Interviewer: We start with a nanobody against ferrous iron transport protein A from Cytophagales.

Target: MATLASLKEKRSARILSFQDDRIASKLLSMGILPGSMIQVVRKLPGRGAIYLKANGYGIALRNHEAASVLLEEQS

Starting nanobody: QVQLQESGGGLVQAGGSLRLSCAASGQTSSITYMGWFRQAPGKEREFVALINWSRGRAYYADSVQGRFTISRDNAETTVYLQMNSLKPEDTAVYYCAAINVYRYDGNNGYQYWGQGTQVTVSS

How does it sit?

Designer: Every structure and outcome here is a computed prediction, with nothing measured in a lab. Numbering runs sequentially along each chain, without an antibody scheme. The binder's CDR2 and nearby framework cover the target helix spanning Asp21 to Ser29. CDR3 and further framework residues meet the target's Leu33 and Pro34 loop, with CDR3 also reaching neighboring strands.

Interviewer: CDR3's Asn107 has no steady target contact. What does Asn107 to Asp do?

Designer: Predicted binding hardly moves, and we keep the start. Asp also stays clear, so its charge apparently finds no partner.

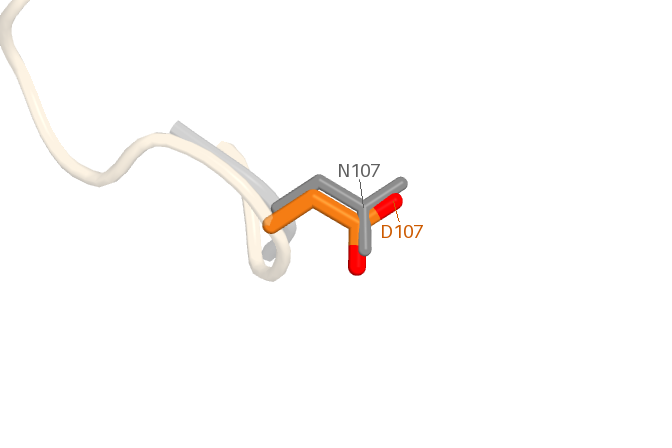
Asn107 to Asp, with old side chains gray, new ones orange and target residues blue, though none is near enough to draw here. In every panel, a dashed line is a polar contact in that particular model; the discussion ignores those that don't recur across predictions.

Interviewer: In CDR2, Arg57 forms a salt bridge with target Asp21. How about Arg57 to Gly?

Designer: The modelled interaction gets much weaker. Gly makes no steady contact, and the binder adopts another pose. The charge pair may help anchor CDR2, though glycine's flexibility could also matter.

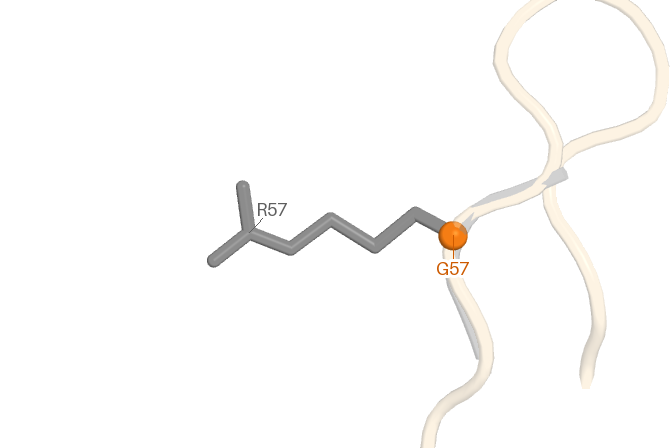
Arg57 to Gly, with the old binder laid onto the new pose.

Interviewer: And Arg57 to Tyr, at that same bridge?

Designer: Computed binding goes down. Tyr finds no steady partner, while binder Leu50 loses target Pro34 and binder Tyr110 loses its hydrogen bond to target Arg14. Bulk seems a poor substitute for positive charge.

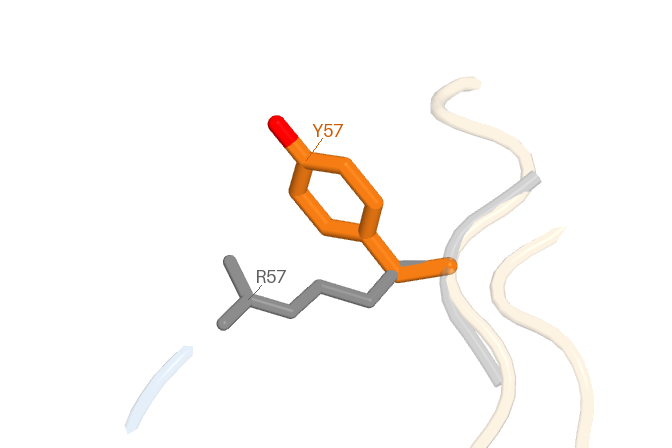
Arg57 to Tyr, with the old binder laid onto the new pose.

Interviewer: Consider Ala58 to Ser, Tyr59 to Phe and Tyr110 to Leu together. What do the originals touch?

Designer: In CDR2, Ala58 has no steady contact, while Tyr59 hydrogen-bonds to the target's Phe18 backbone and rests against Asp21, Ala24 and Leu28. CDR3's Tyr110 bonds to target Arg14 and meets Gly35. This design is a far poorer predicted binder. In a different pose, Phe59 meets target Ser25 and Ser29, and Ser58 and Leu110 lack steady contacts. Losing the tyrosine hydroxyls may matter, but no mutation is isolated.

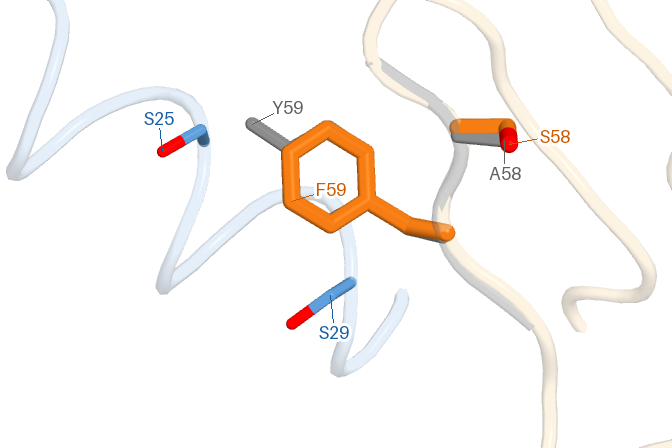
Tyr59 to Phe and Ala58 to Ser near target Ser25 and Ser29, with the old binder laid onto the new pose.

Interviewer: CDR3's Ile99 sits against target Pro34. What about Ile99 to Tyr?

Designer: Computed binding falls sharply, and the binder cannot be placed reliably. The ring is probably too large for this spot.

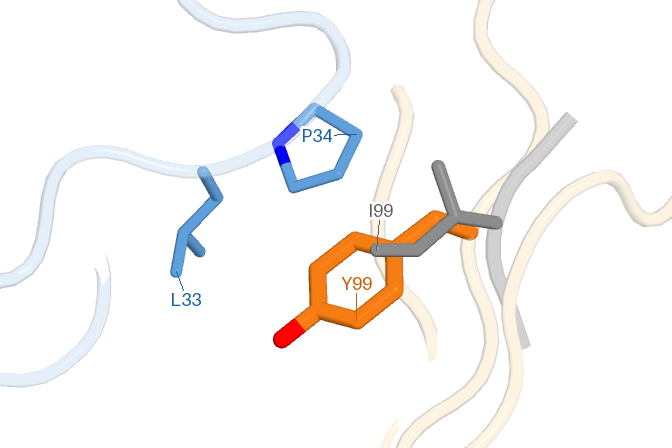
Ile99 to Tyr beside target Leu33 and Pro34.

Interviewer: And Ile99 to Pro, at the same contact?

Designer: The modelled interaction is far weaker. Pro meets target Leu33 instead, and the pose shifts. CDR2 gains contacts with target Phe18, but binder Phe37 and Leu50 lose target Leu33 and Pro34, respectively. Isoleucine's shape seems to fit better than either ring.

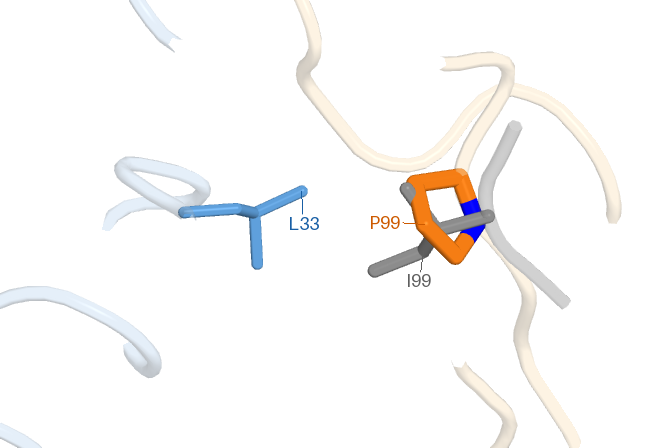
Ile99 to Pro beside target Leu33, with the old binder laid onto the new pose.

Interviewer: CDR3's Gln111 touches target Leu33 and hydrogen-bonds to the Pro34 backbone. What follows from Gln111 to Lys?

Designer: Computed binding goes up, making this the best design so far. Lys keeps the Leu33 contact but drops the bond, and binder Tyr110 leaves target Arg14. Meanwhile, binder Tyr33 bonds to the target's Leu16 backbone, Arg57 reaches target Gln19, and Tyr59 trades packing against target Asp21 for Phe18. The gain may come from this resettling.

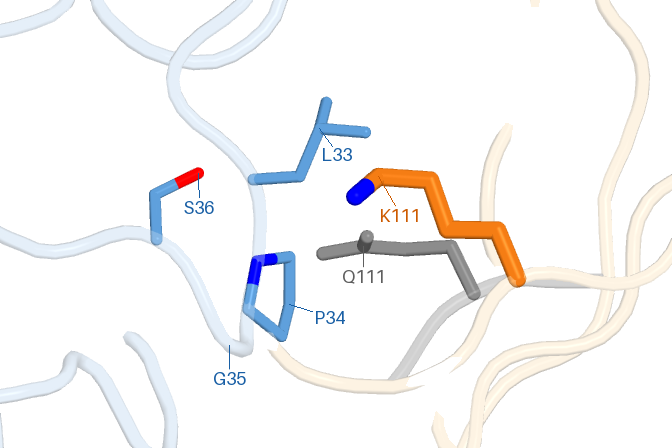
Gln111 to Lys beside target Leu33, Pro34, Gly35 and Ser36.

Interviewer: With Lys111 carried forward, what about Leu50 to Val, Tyr59 to Lys and Tyr104 to Pro?

Designer: CDR2's Leu50 spans target Leu28 and Pro34, Tyr59 holds target Phe18, Ala24 and Leu28, and CDR3's Tyr104 meets target Arg14 and bonds to Glu72. Predicted binding drops steeply. The pose changes: Val50 loses contact, Lys59 meets target Ser25 and Ser29, and Pro104 only grazes target Leu16, Ser17 and Gln19. Uncovering Leu28 could contribute, though the effects cannot be separated.

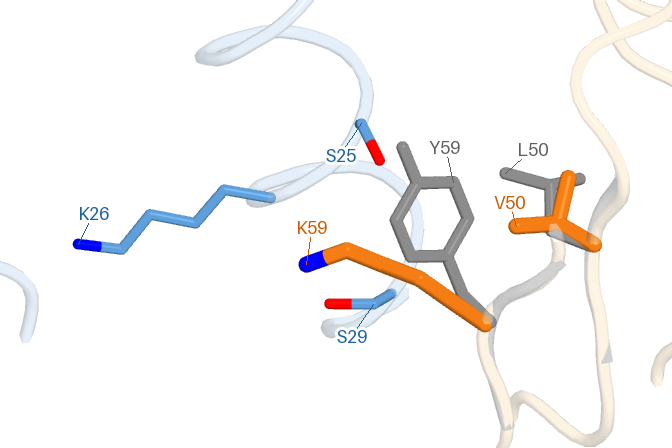
Tyr59 to Lys and Leu50 to Val near target Ser25, Lys26 and Ser29, with the old binder laid onto the new pose.

Interviewer: How about Ala58 to Thr, Asn107 to Asp and Tyr110 to Ile?

Designer: At this stage Ala58 brushes target Asp21, Asn107 rests on target Met37, and Tyr110 has no steady contact. The combination is a better predicted binder and becomes the best design so far. Asp107 hydrogen-bonds through its backbone to target Arg14 and the Met37 backbone, while Tyr104 loses its bond to target Glu72. Thr58 and Ile110 add no contacts. The new bonds may steady CDR3, but Asp107 alone changed little in the starting design, so it cannot take sole credit.

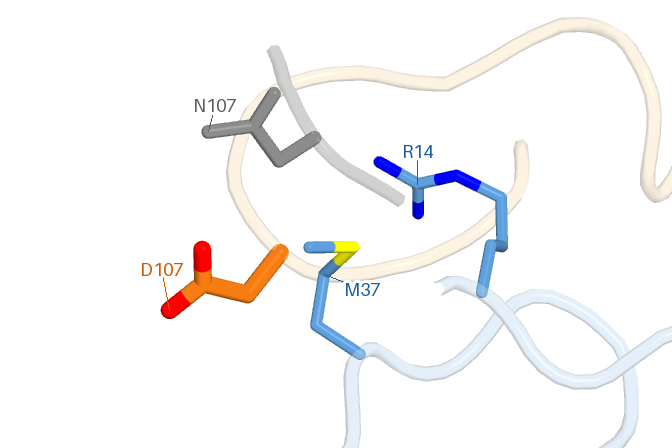
Asn107 to Asp beside target Arg14 and Met37.

Interviewer: Keeping those, what about Thr32 to Asp, Arg103 to Tyr and Lys111 to Arg?

Designer: CDR1's Thr32 and CDR3's Arg103 lack steady contacts, and Lys111 touches target Leu33. Computed binding stays level, so none is kept. Arg111 retains Leu33 and bonds to target Ser36, Tyr104 regains its Glu72 bond, and Asp32 and Tyr103 stay clear. Extra hydrogen bonds may merely replace bonds to water.

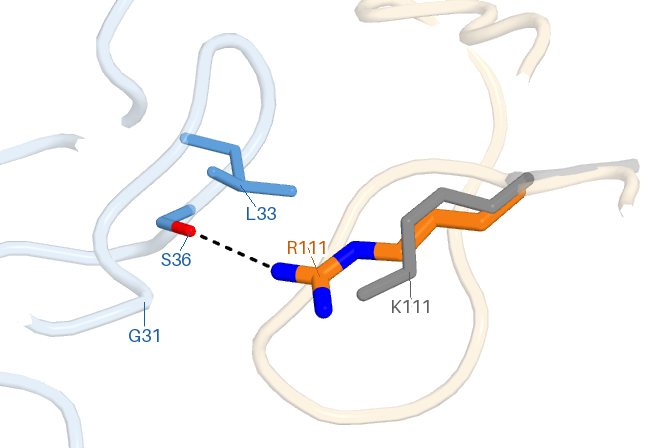
Lys111 to Arg beside target Gly31, Leu33 and Ser36.

Interviewer: CDR3's Asn108 skims target Arg14, Gly35 and Ser36. What does Asn108 to Gln bring?

Designer: The modelled interaction is essentially unchanged, and Asn stays. The longer Gln bonds to target Ser36, again without evident benefit.

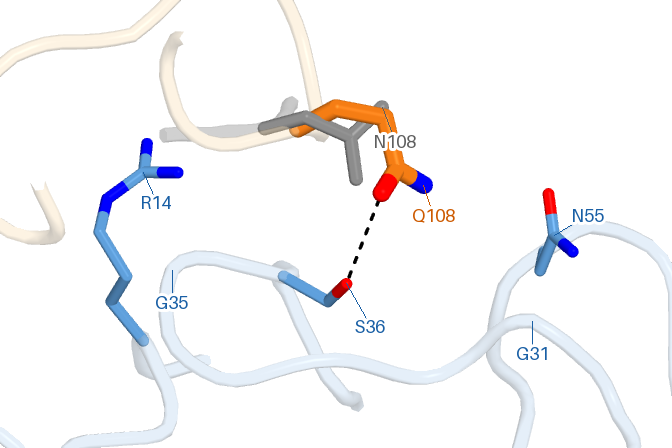
Asn108 to Gln near target Arg14, Gly35 and Ser36.

Interviewer: CDR3's Val101 nestles against target Leu16, Pro34 and Gly35. And Val101 to Thr?

Designer: That gives a poorer predicted binder. Thr keeps Pro34 and Gly35, but both it and binder Tyr102 lose Leu16, and new contacts from binder Asp62 and Tyr104 do not compensate. Swapping a methyl for a hydroxyl probably suits this nonpolar patch poorly.

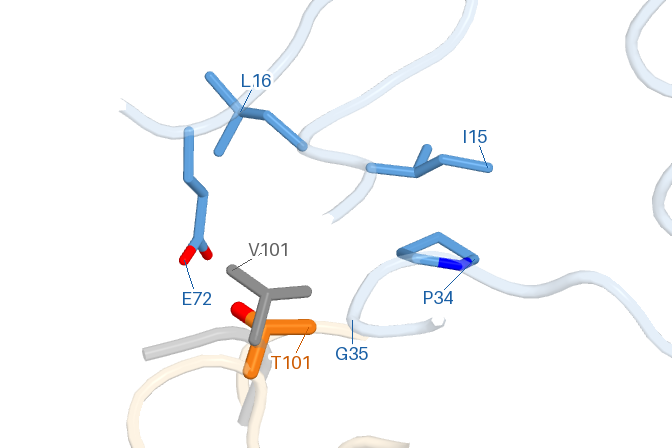
Val101 to Thr among target Ile15, Leu16, Pro34, Gly35 and Glu72.

Interviewer: Tyr104 lies against target Arg14. What happens with Tyr104 to Gln?

Designer: Computed binding is about the same, and we retain Tyr. Gln only brushes Arg14, suggesting the ring contributes little.

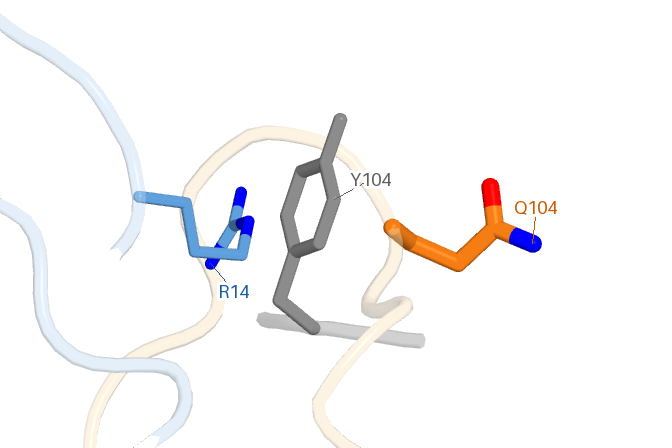
Tyr104 to Gln beside target Arg14.

Interviewer: What about Arg57 to Ile, Tyr59 to Ser and Tyr104 to Leu?

Designer: Arg57 bridges to target Asp21 and bonds to the Gln19 backbone, Tyr59 holds target Phe18, Ala24 and Leu28, and Tyr104 meets target Arg14. The modelled interaction weakens greatly, leaving no dependable placement. Replacing Arg57 was costly by itself, so it is a likely contributor, perhaps along with Tyr59.

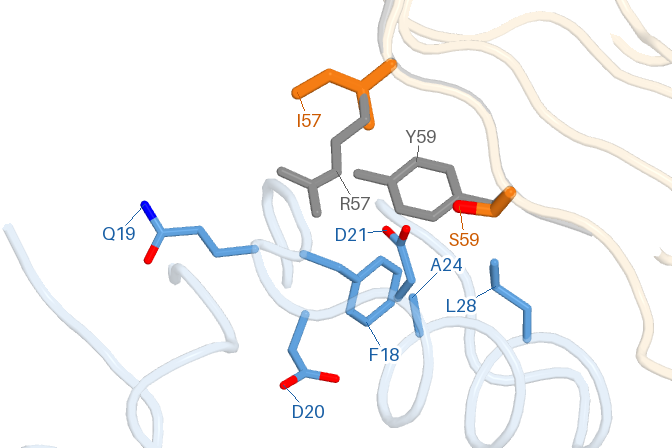
Tyr59 to Ser and Arg57 to Ile near target Phe18, Gln19, Asp21 and Leu28, with the variant laid onto the earlier design's pose.

Interviewer: And Leu50 to Phe, Tyr104 to Phe and Asn108 to Pro?

Designer: Leu50 contacts target Leu28 and Pro34, Tyr104 meets target Arg14, and Asn108 skims the target around Gly35. Computed binding goes far down, and the binder's position is uncertain. Phe50 might crowd the interface or Pro108 might distort CDR3, but neither is isolated.

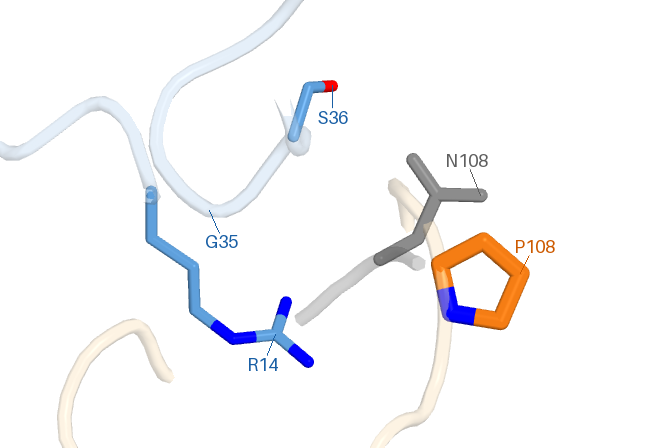
Asn108 to Pro near target Arg14, Gly35 and Ser36.

Interviewer: What about Tyr104 to Trp, again at the contact with target Arg14?

Designer: Predicted binding holds steady, so Tyr remains. Trp also rests on Arg14, and the larger ring seems to add nothing.

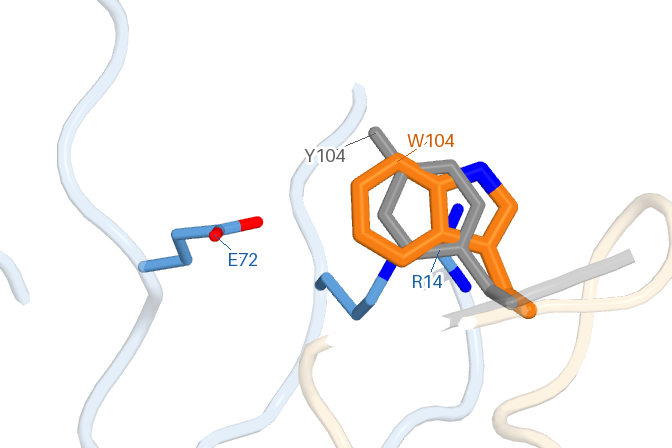
Tyr104 to Trp near target Arg14 and Glu72.

Interviewer: Which design is best overall?

Designer: The one carrying Ala58 to Thr, Asn107 to Asp, Tyr110 to Ile and Gln111 to Lys. It is a far better predicted binder than the start, with a confidently modelled interface.

Final nanobody: QVQLQESGGGLVQAGGSLRLSCAASGQTSSITYMGWFRQAPGKEREFVALINWSRGRTYYADSVQGRFTISRDNAETTVYLQMNSLKPEDTAVYYCAAINVYRYDGDNGIKYWGQGTQVTVSS

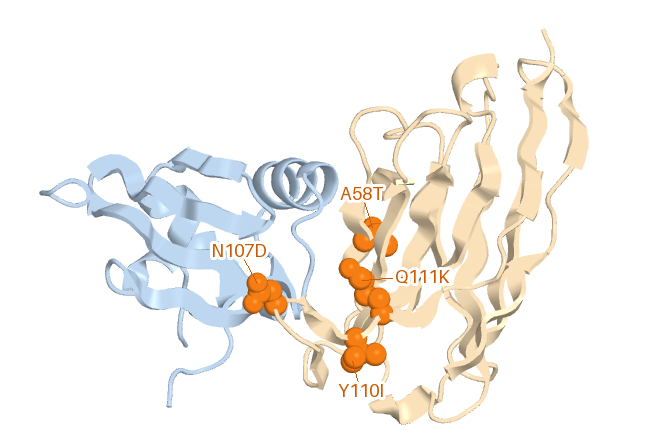
The final complex, with the target pale blue, the binder pale orange and side chains differing from the start as orange spheres.

Interviewer: What does this target want from a binder?

Designer: The predictions favor close-fitting nonpolar side chains over the target's Leu16, Leu28, Leu33 and Pro34: binder Ile99 and Val101, supported by Leu50, Phe37 and Phe47. They favor positive charge at binder position 57, facing target Asp21, and a long side chain such as Lys111 along target Leu33. Binder Tyr59 and Asp107 supply hydrogen bonds along the target's strands, though neither one's benefit is isolated. Binder position 104 is tolerant, and extra bonds to target Ser36 show no gain. The predictions argue against removing Arg57, putting Tyr or Pro at 99, or making 101 polar, and suggest caution at 50 and 59.